User: Which surface of the Death-on-curing protein does this minibinder cover?

Target: MPFILIRDGVIEALQAEMATQHACSPSGDMGTERGLRERSLMKLMHARVKALNESKATDLASLAACYGYALAHDQLFFDANLPTALTTIELLLSLNGYALSADDTTCFLGLLVVANGELSAENFASWIRKHIVPRPLSLPERREGRINERQAL

Starting binder: EFLKRKKRRLLIRLLERFVLSIPEDRTVAEYKEEVRAIFELADRLVPASEEDAEHEDGEEARAARRRR

Modelled complex:
Amino acid sequence: MPFILIRDGVIEALQAEMATQHACSPSGDMGTERGLRERSLMKLMHARVKALNESKATDLASLAACYGYALAHDQLFFDANLPTALTTIELLLSLNGYALSADDTTCFLGLLVVANGELSAENFASWIRKHIVPRPLSLPERREGRINERQAL
Amino acid sequence: EFLKRKKRRLLIRLLERFVLSIPEDRTVAEYKEEVRAIFELADRLVPASEEDAEHEDGEEARAARRRR
């Protein structure tokens, strides 16, 4: 019953695109102190998420909070942490059949409160839990009224 | 700022399919190339002009509720 997790290469790729969208410098200096810090924090985040996912008491909101806290509160990357955090949370939920019900303003304010250090990781999980809703399965299943048509490839 | 809601919903759907289908042995550079391609596809499918129309539509509905 473990949840589907996001591989570390994916989150780094998301941040690179978010930095481009916001006219920020993408992280690309692999040998610098900044690059070493990012890799170290990334490893820590993934280790915590994996350990939590193997725990009997885990739930999806706690996993999402773990990702979001590392990105928003710990500022894992040099920039674009908030948009990366939102997308990462939404992707995690979607992979597991859920979505956020909160509007964009509510999501932004929630992440900002986390980034300012005004919300613990546990309370952030509680906030996410209040805003999780089910959605259709991850693979779009056509409401098929058709027999053997050319399937979406 | 955050991506607009319509584009973000499409992006999440595309990213979900990508993550579920991609082999585990991909490098970070390969992830970056594929994620960039996904963002470019989302930009083609939901251009800024459509997002502006969707946003304006929502503003009209809100304004109508305020006016009685």

Model: A mostly helical face. The binder's first helix lies across target E90, L91, S94 and L95, and its second follows the target helix from V10 to M18. The connecting loop meets target R7, while the binder's N-terminus reaches target L82, P83, L86 and F108. Every structure and binding outcome here comes from computation, with nothing measured.

User: Taking that binder as the baseline, what do the substitutions I22A and K32W do?

Model: They are predicted to improve binding, and this mutant becomes the baseline. In the second helix, K32 forms a salt bridge with target E12. W32 gives that up but keeps the packing on target A13 and A16, and adds packing and a hydrogen bond with target E17. A broad ring plausibly suits the flat patch those alanines make. Loop position 22 still bonds to target R7 through its backbone. Tryptophan is the likelier contributor, though neither substitution is isolated.

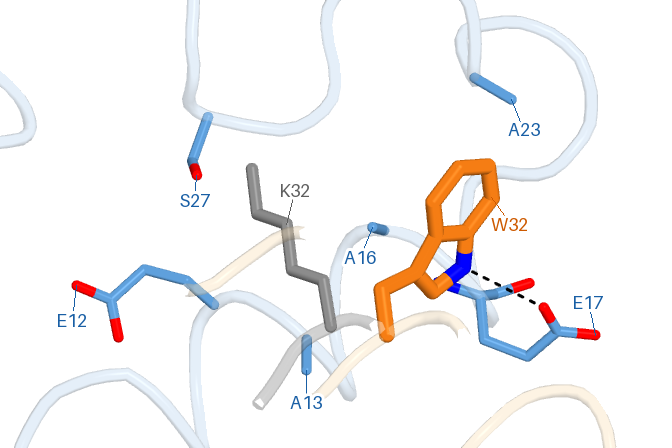
K32W near target E12, A13, A16 and E17, with the old side chain gray, the new one orange and target residues blue. Dashes in these pictures mark polar contacts in a single prediction; the description keeps to bonds found in a majority of the models.

User: What about F2L with V35T?

Model: The mutant ranks far lower, with no reliable placement on the target. In the baseline, F2 nestles among target L82, P83, L86, F108 and L111, and V35 touches target A13, L14 and E17. Leucine removes an aromatic ring, while threonine puts a hydroxyl into a largely nonpolar contact. Either could matter.

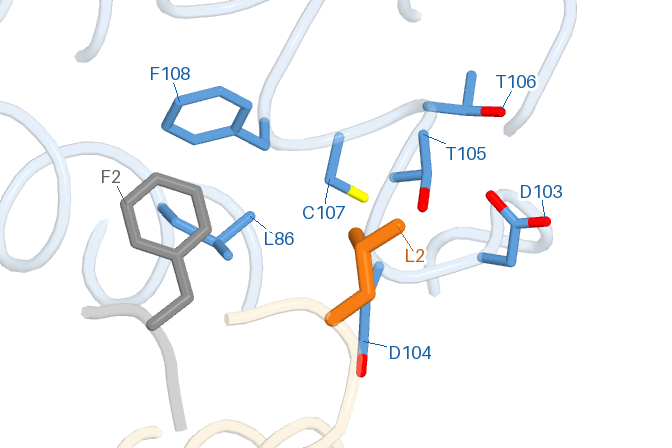
F2L overlaid on the baseline pose, near target L86 and F108.

User: And Y31Q with R36K?

Model: The modelled interaction gets weaker. Y31 hydrogen-bonds to target R7 and rests on target G9, whereas glutamine only grazes that region. K36 packs against target E17 as arginine does, although binder W32 loses its hydrogen bond there. The missing tyrosine ring is a plausible cause.

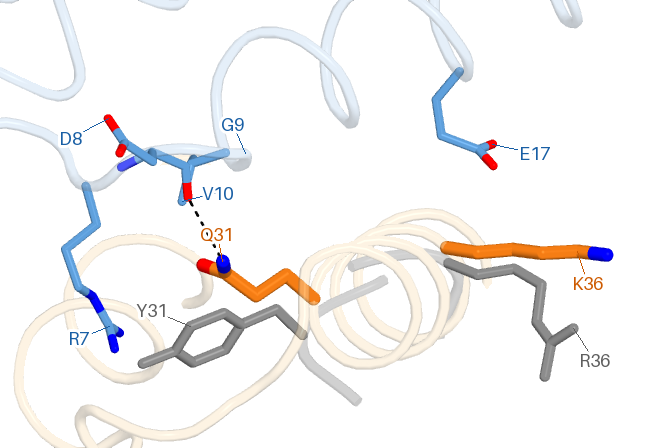
Y31Q and R36K with target R7, G9, V10 and E17, the old binder overlaid on the new pose.

User: How does K4T with F39Y fare?

Model: It is predicted to impair binding severely. K4 only brushes target D104, and threonine makes no lasting contact. F39 lies against target E17 and M18, but tyrosine keeps only E17. The binder shifts, and its V19 loses target R7 and V10. The added hydroxyl may fit poorly beside the methionine.

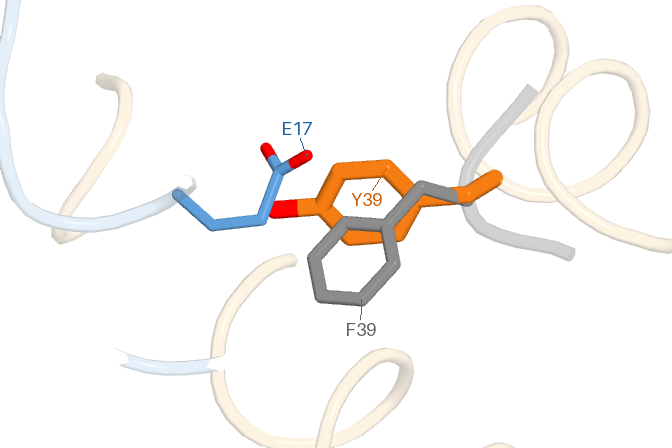
F39Y beside target E17, the old binder overlaid on the new pose.

User: What happens with V19W and A22R?

Model: Predicted binding is much weaker, and no convincing complex emerges. V19, in the first helix, fits against target V10 and L95, and both positions bond to target R7 through their backbones. Tryptophan may crowd that spot, and the new arginine could repel the target's.

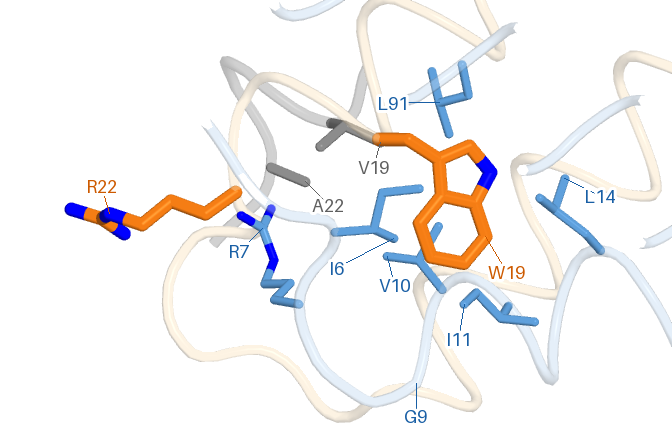
V19W and A22R overlaid on the baseline pose, near target R7, V10 and L91.

User: Consider E16N with Y31R.

Model: This pair ranks far lower, and its position on the target is uncertain. E16, in the first helix, forms a salt bridge with target R135 and a hydrogen bond with target S94. Asparagine is shorter and uncharged, so it cannot make that salt bridge. Y31R also replaces a hydrogen-bond partner of target R7 with a like charge.

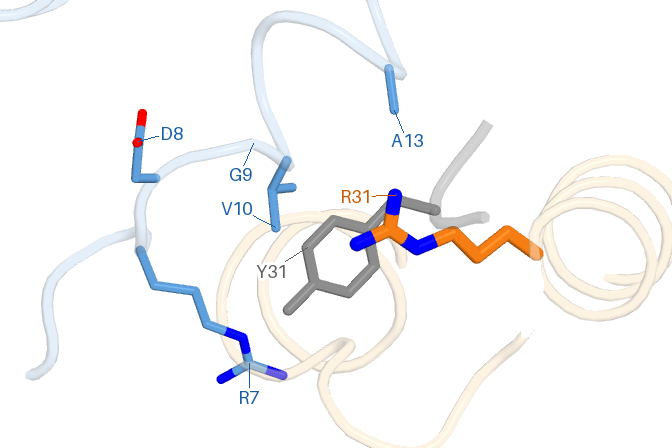
Y31R overlaid on the baseline pose, near target R7, G9 and V10.

User: What do K4D and L15F do?

Model: They are predicted to weaken binding greatly. L15, in the first helix, touches target L14, and phenylalanine also reaches target V10, A13 and L91. Yet the binder moves, pulling its V19 off target R7 and V10 and its V28 off target E12. The larger ring may act as a wedge. D4 has no stable contact and might be repelled by target D104.

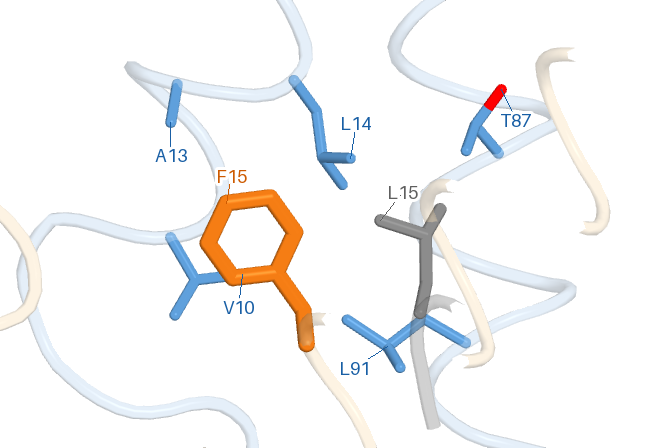
L15F among target V10, A13, L14 and L91.

User: And I12P with W32K?

Model: The modelled interaction gets much weaker, and the pose shifts. I12 packs on target T87, E90 and L91, while proline retains only E90 and probably distorts the first helix. Restoring K32 keeps the contact with target A13 and A16 but loses target E17.

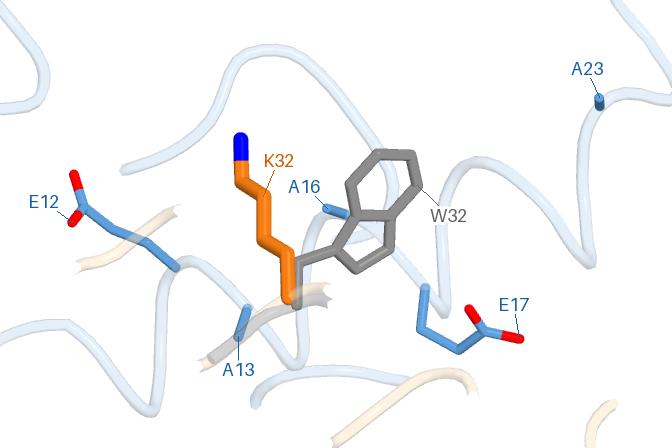
W32K near target A13, A16 and E17.

User: How about F2D with R5F?

Model: Predicted binding is essentially unchanged, so the baseline stays. Aspartate abandons the hydrophobic patch under F2, and F5 only skims target A102, losing R5's backbone bond to target D104. The binder repositions, with new hydrogen bonds from its R8 to target T87 and its R13 to the backbone of target P136. These may compensate. F2 thus looks dispensable here, which casts more suspicion on V35T in the earlier pair.

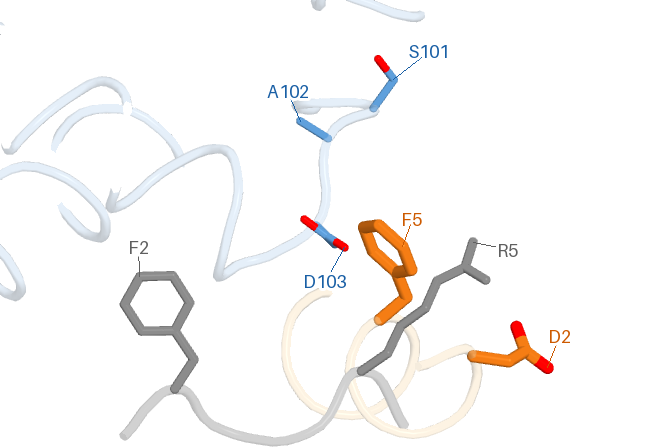
F2D and R5F near target S101, A102 and D103, the old binder overlaid on the new pose.

User: What comes of L20I with F39Y?

Model: It ranks far below the baseline. Isoleucine preserves L20's packing on target L95. Y39 gains a hydrogen bond to target E17 but again loses target M18, and the binder shifts much as it does with K4T and F39Y. That repetition points toward the tyrosine.

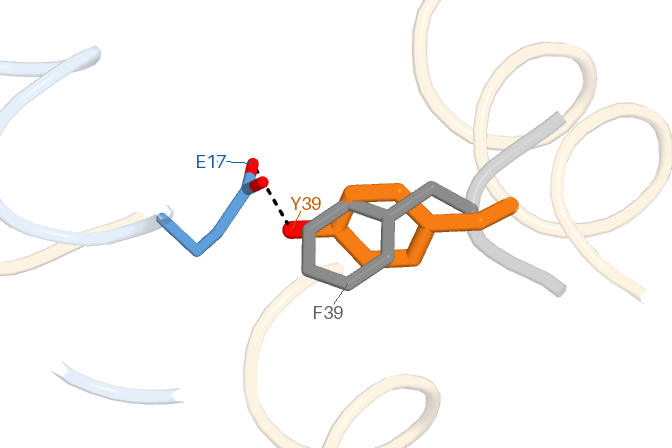
F39Y and target E17, the old binder overlaid on the new pose.

User: What about E1N with W32H?

Model: These substitutions are predicted to impair binding. Position 1 just grazes target P83 either way. Histidine keeps the hydrogen bond to target E17 and the contact with target A13 and A16, but no longer packs on E17, and neither does binder V35. The smaller ring seems to cover this patch less well.

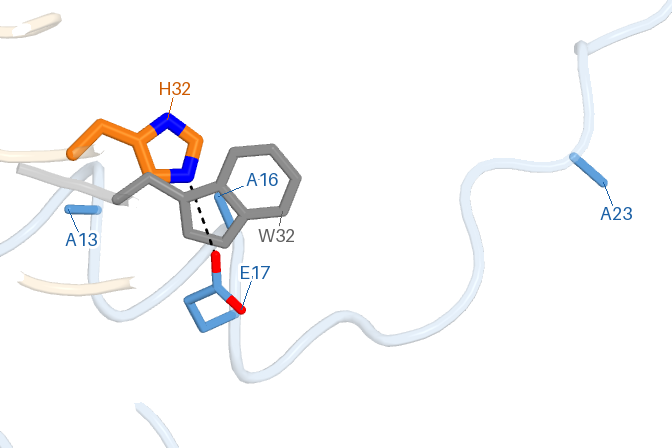
W32H beside target A13, A16 and E17.

User: And E1N with I12T?

Model: This mutant is predicted to strengthen binding and becomes the baseline. N1 remains marginal, brushing target H22 and P83. Threonine keeps target E90 but gives up isoleucine's contacts with target T87 and L91. Elsewhere, binder R13 bonds to the backbone of target P136, and binder F39 reaches target Q21. A small polar residue may sit more comfortably by the glutamate, though the contacts don't establish that. Proline loses the same packing, so its trouble may lie in the helix or in the accompanying W32K.

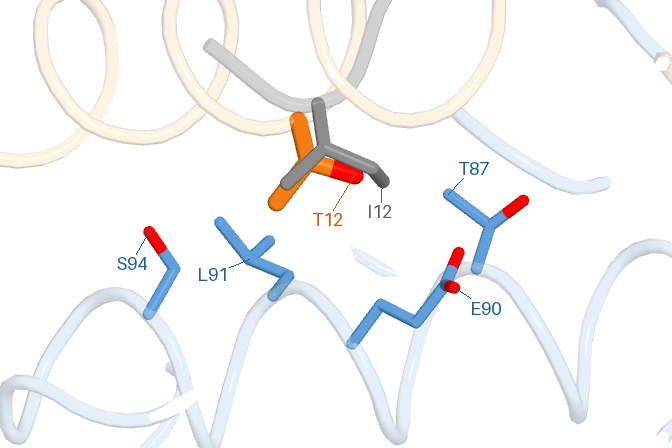
I12T near target T87, E90, L91 and S94.

User: What do R8V and E16D do?

Model: The mutant ranks far lower and has no dependable pose. R8, in the first helix, forms salt bridges with target E90 and D104, which valine cannot. Aspartate keeps E16's charge but may be too short to reach target R135 and S94.

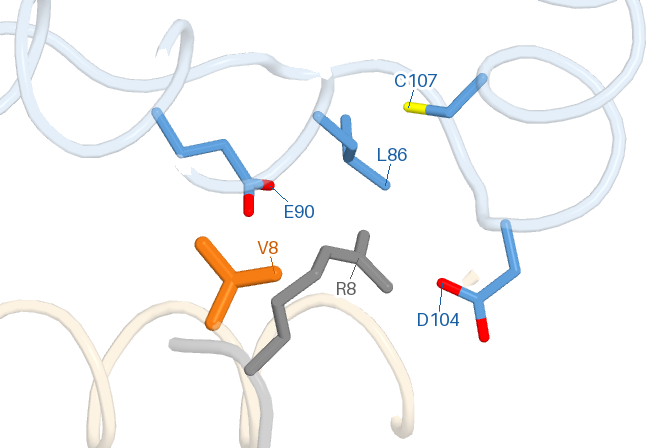
R8V overlaid on the baseline pose, near target L86, E90 and D104.

User: How does F2W with K4Y fare?

Model: Predicted binding drops sharply, leaving the complex poorly defined. Tryptophan may be too bulky for F2's niche by target L82 and P83, while tyrosine removes a positive charge near target D104. Since F2D is tolerated alongside R5F, simply losing F2's contacts is an unlikely explanation.

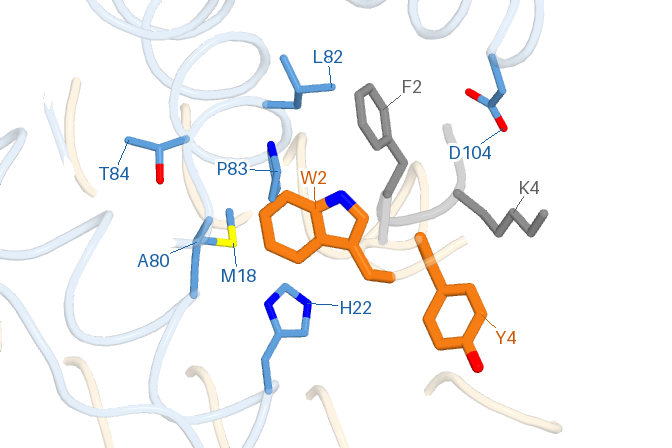
F2W and K4Y overlaid on the baseline pose, near target L82, P83 and D104.

User: Consider L20R with V28T.

Model: The modelled interaction becomes far weaker. Arginine still packs on target L95 and adds a bond to its backbone, but brings positive charge near target R7. In the second helix, T28 keeps target E12 and loses target G9, and binder Y31 loses its bond to target R7. Both positions may prefer nonpolar side chains.

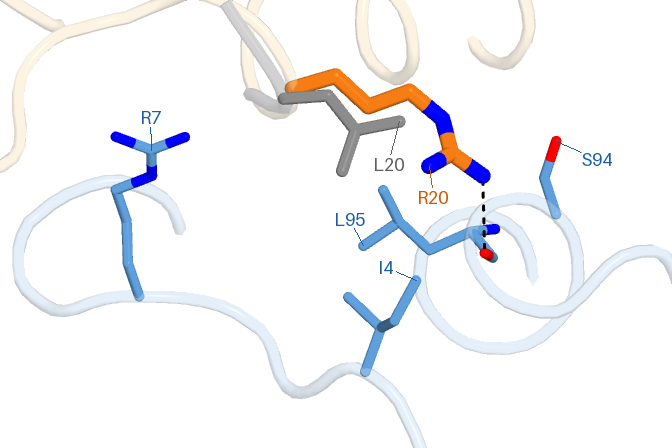
L20R near target I4, R7, S94 and L95.

User: And R26Q with Y31K?

Model: They are predicted to weaken binding greatly, with no trustworthy pose. Loop residue R26 has no regular target partner, whereas Y31 bonds to target R7 and covers target G9 and V10. Glutamine, arginine and lysine at 31 all appear in lower-ranking mutants, suggesting that the tyrosine matters.

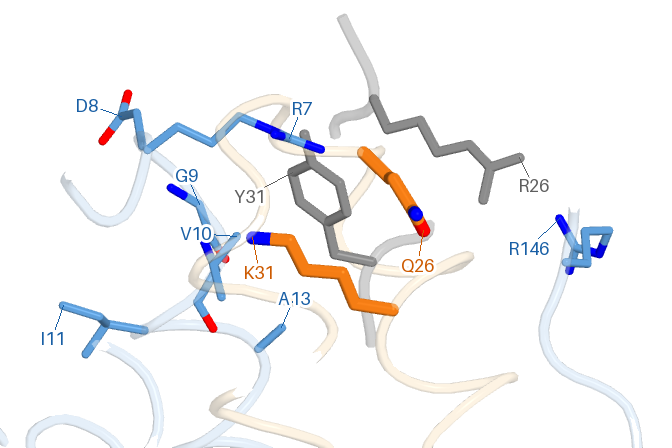
Y31K and R26Q overlaid on the baseline pose, near target R7, G9, V10 and R146.

User: What about R26F with E34D?

Model: This mutant ranks much lower. Neither the loop position nor position 34 in the second helix holds a lasting target contact, before or after. Binder R13 loses its bond to target P136, but the contacts don't explain so large a drop.

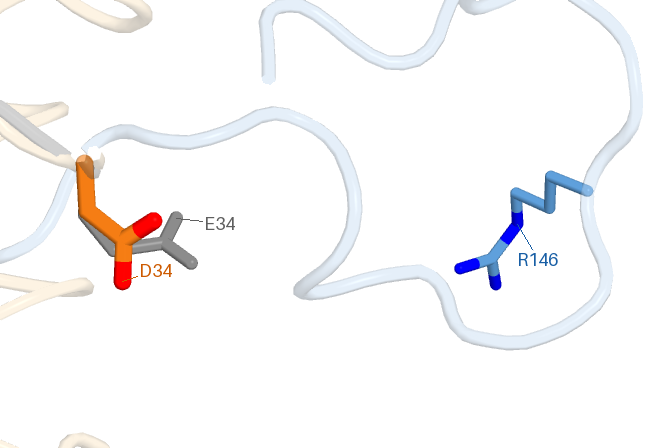
E34D with target R146.

User: What happens with V28A and L41F?

Model: The pair is predicted to impair binding. Alanine keeps V28's contact with target G9 but falls short of target E12, and binder R13 again loses target P136. Position 41, in the second helix, stays off the interface. Reduced packing at 28 may contribute.

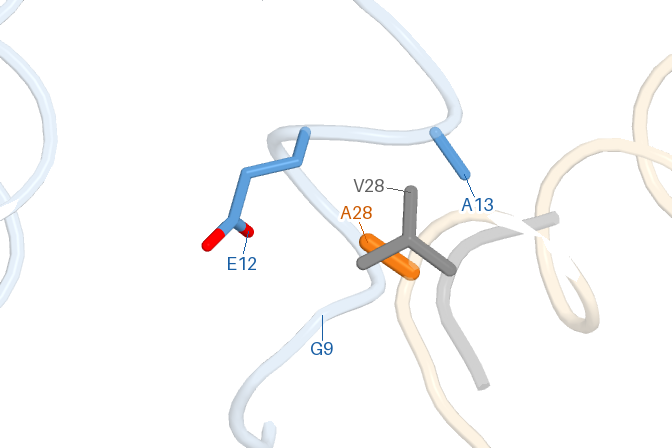
V28A near target G9, E12 and A13.

User: Which design ranks best overall, and what does this target want?

Model: The best carries E1N, I12T, I22A and K32W. It ranks far above the start, with a confidently predicted interface.

Best binder: NFLKRKKRRLLTRLLERFVLSAPEDRTVAEYWEEVRAIFELADRLVPASEEDAEHEDGEEARAARRRR

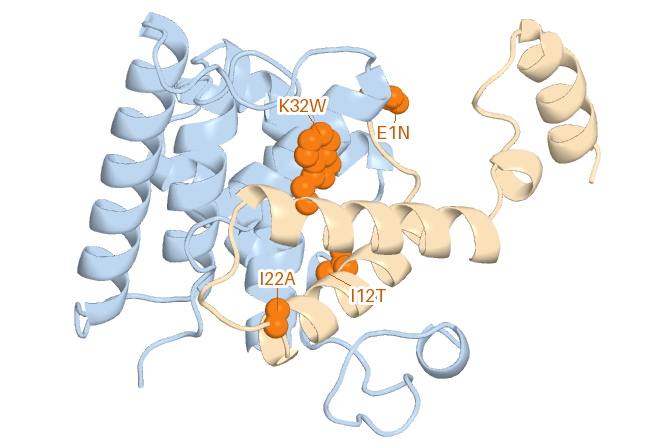
The whole final complex, target pale blue and binder pale orange, with side chains that differ from the start as orange spheres.

Because the substitutions come in pairs, individual preferences are inferences. On the binder's second helix, the predictions favor aromatic residues: Y31 at target R7 and G9, W32 across target A13, A16 and E17, and F39 against target M18. Compact nonpolar V28 and V35 fill in around them.

On the first helix, they favor long charged side chains, with R8 reaching target E90 and D104, and E16 reaching target R135 and S94. Threonine suits position 12, while L15, V19 and L20 supply moderately sized hydrophobic packing. The backbone at binder positions 19 and 22 holds target R7. F2 fills a hydrophobic patch but appears replaceable in some settings.

The predictions argue against bulky rings at 15 or 19, tyrosine at 39, proline in the first helix, shorter side chains at 8 or 16, and added positive charge near target R7. They favor keeping the binder's overall fit over gaining a local contact that displaces it.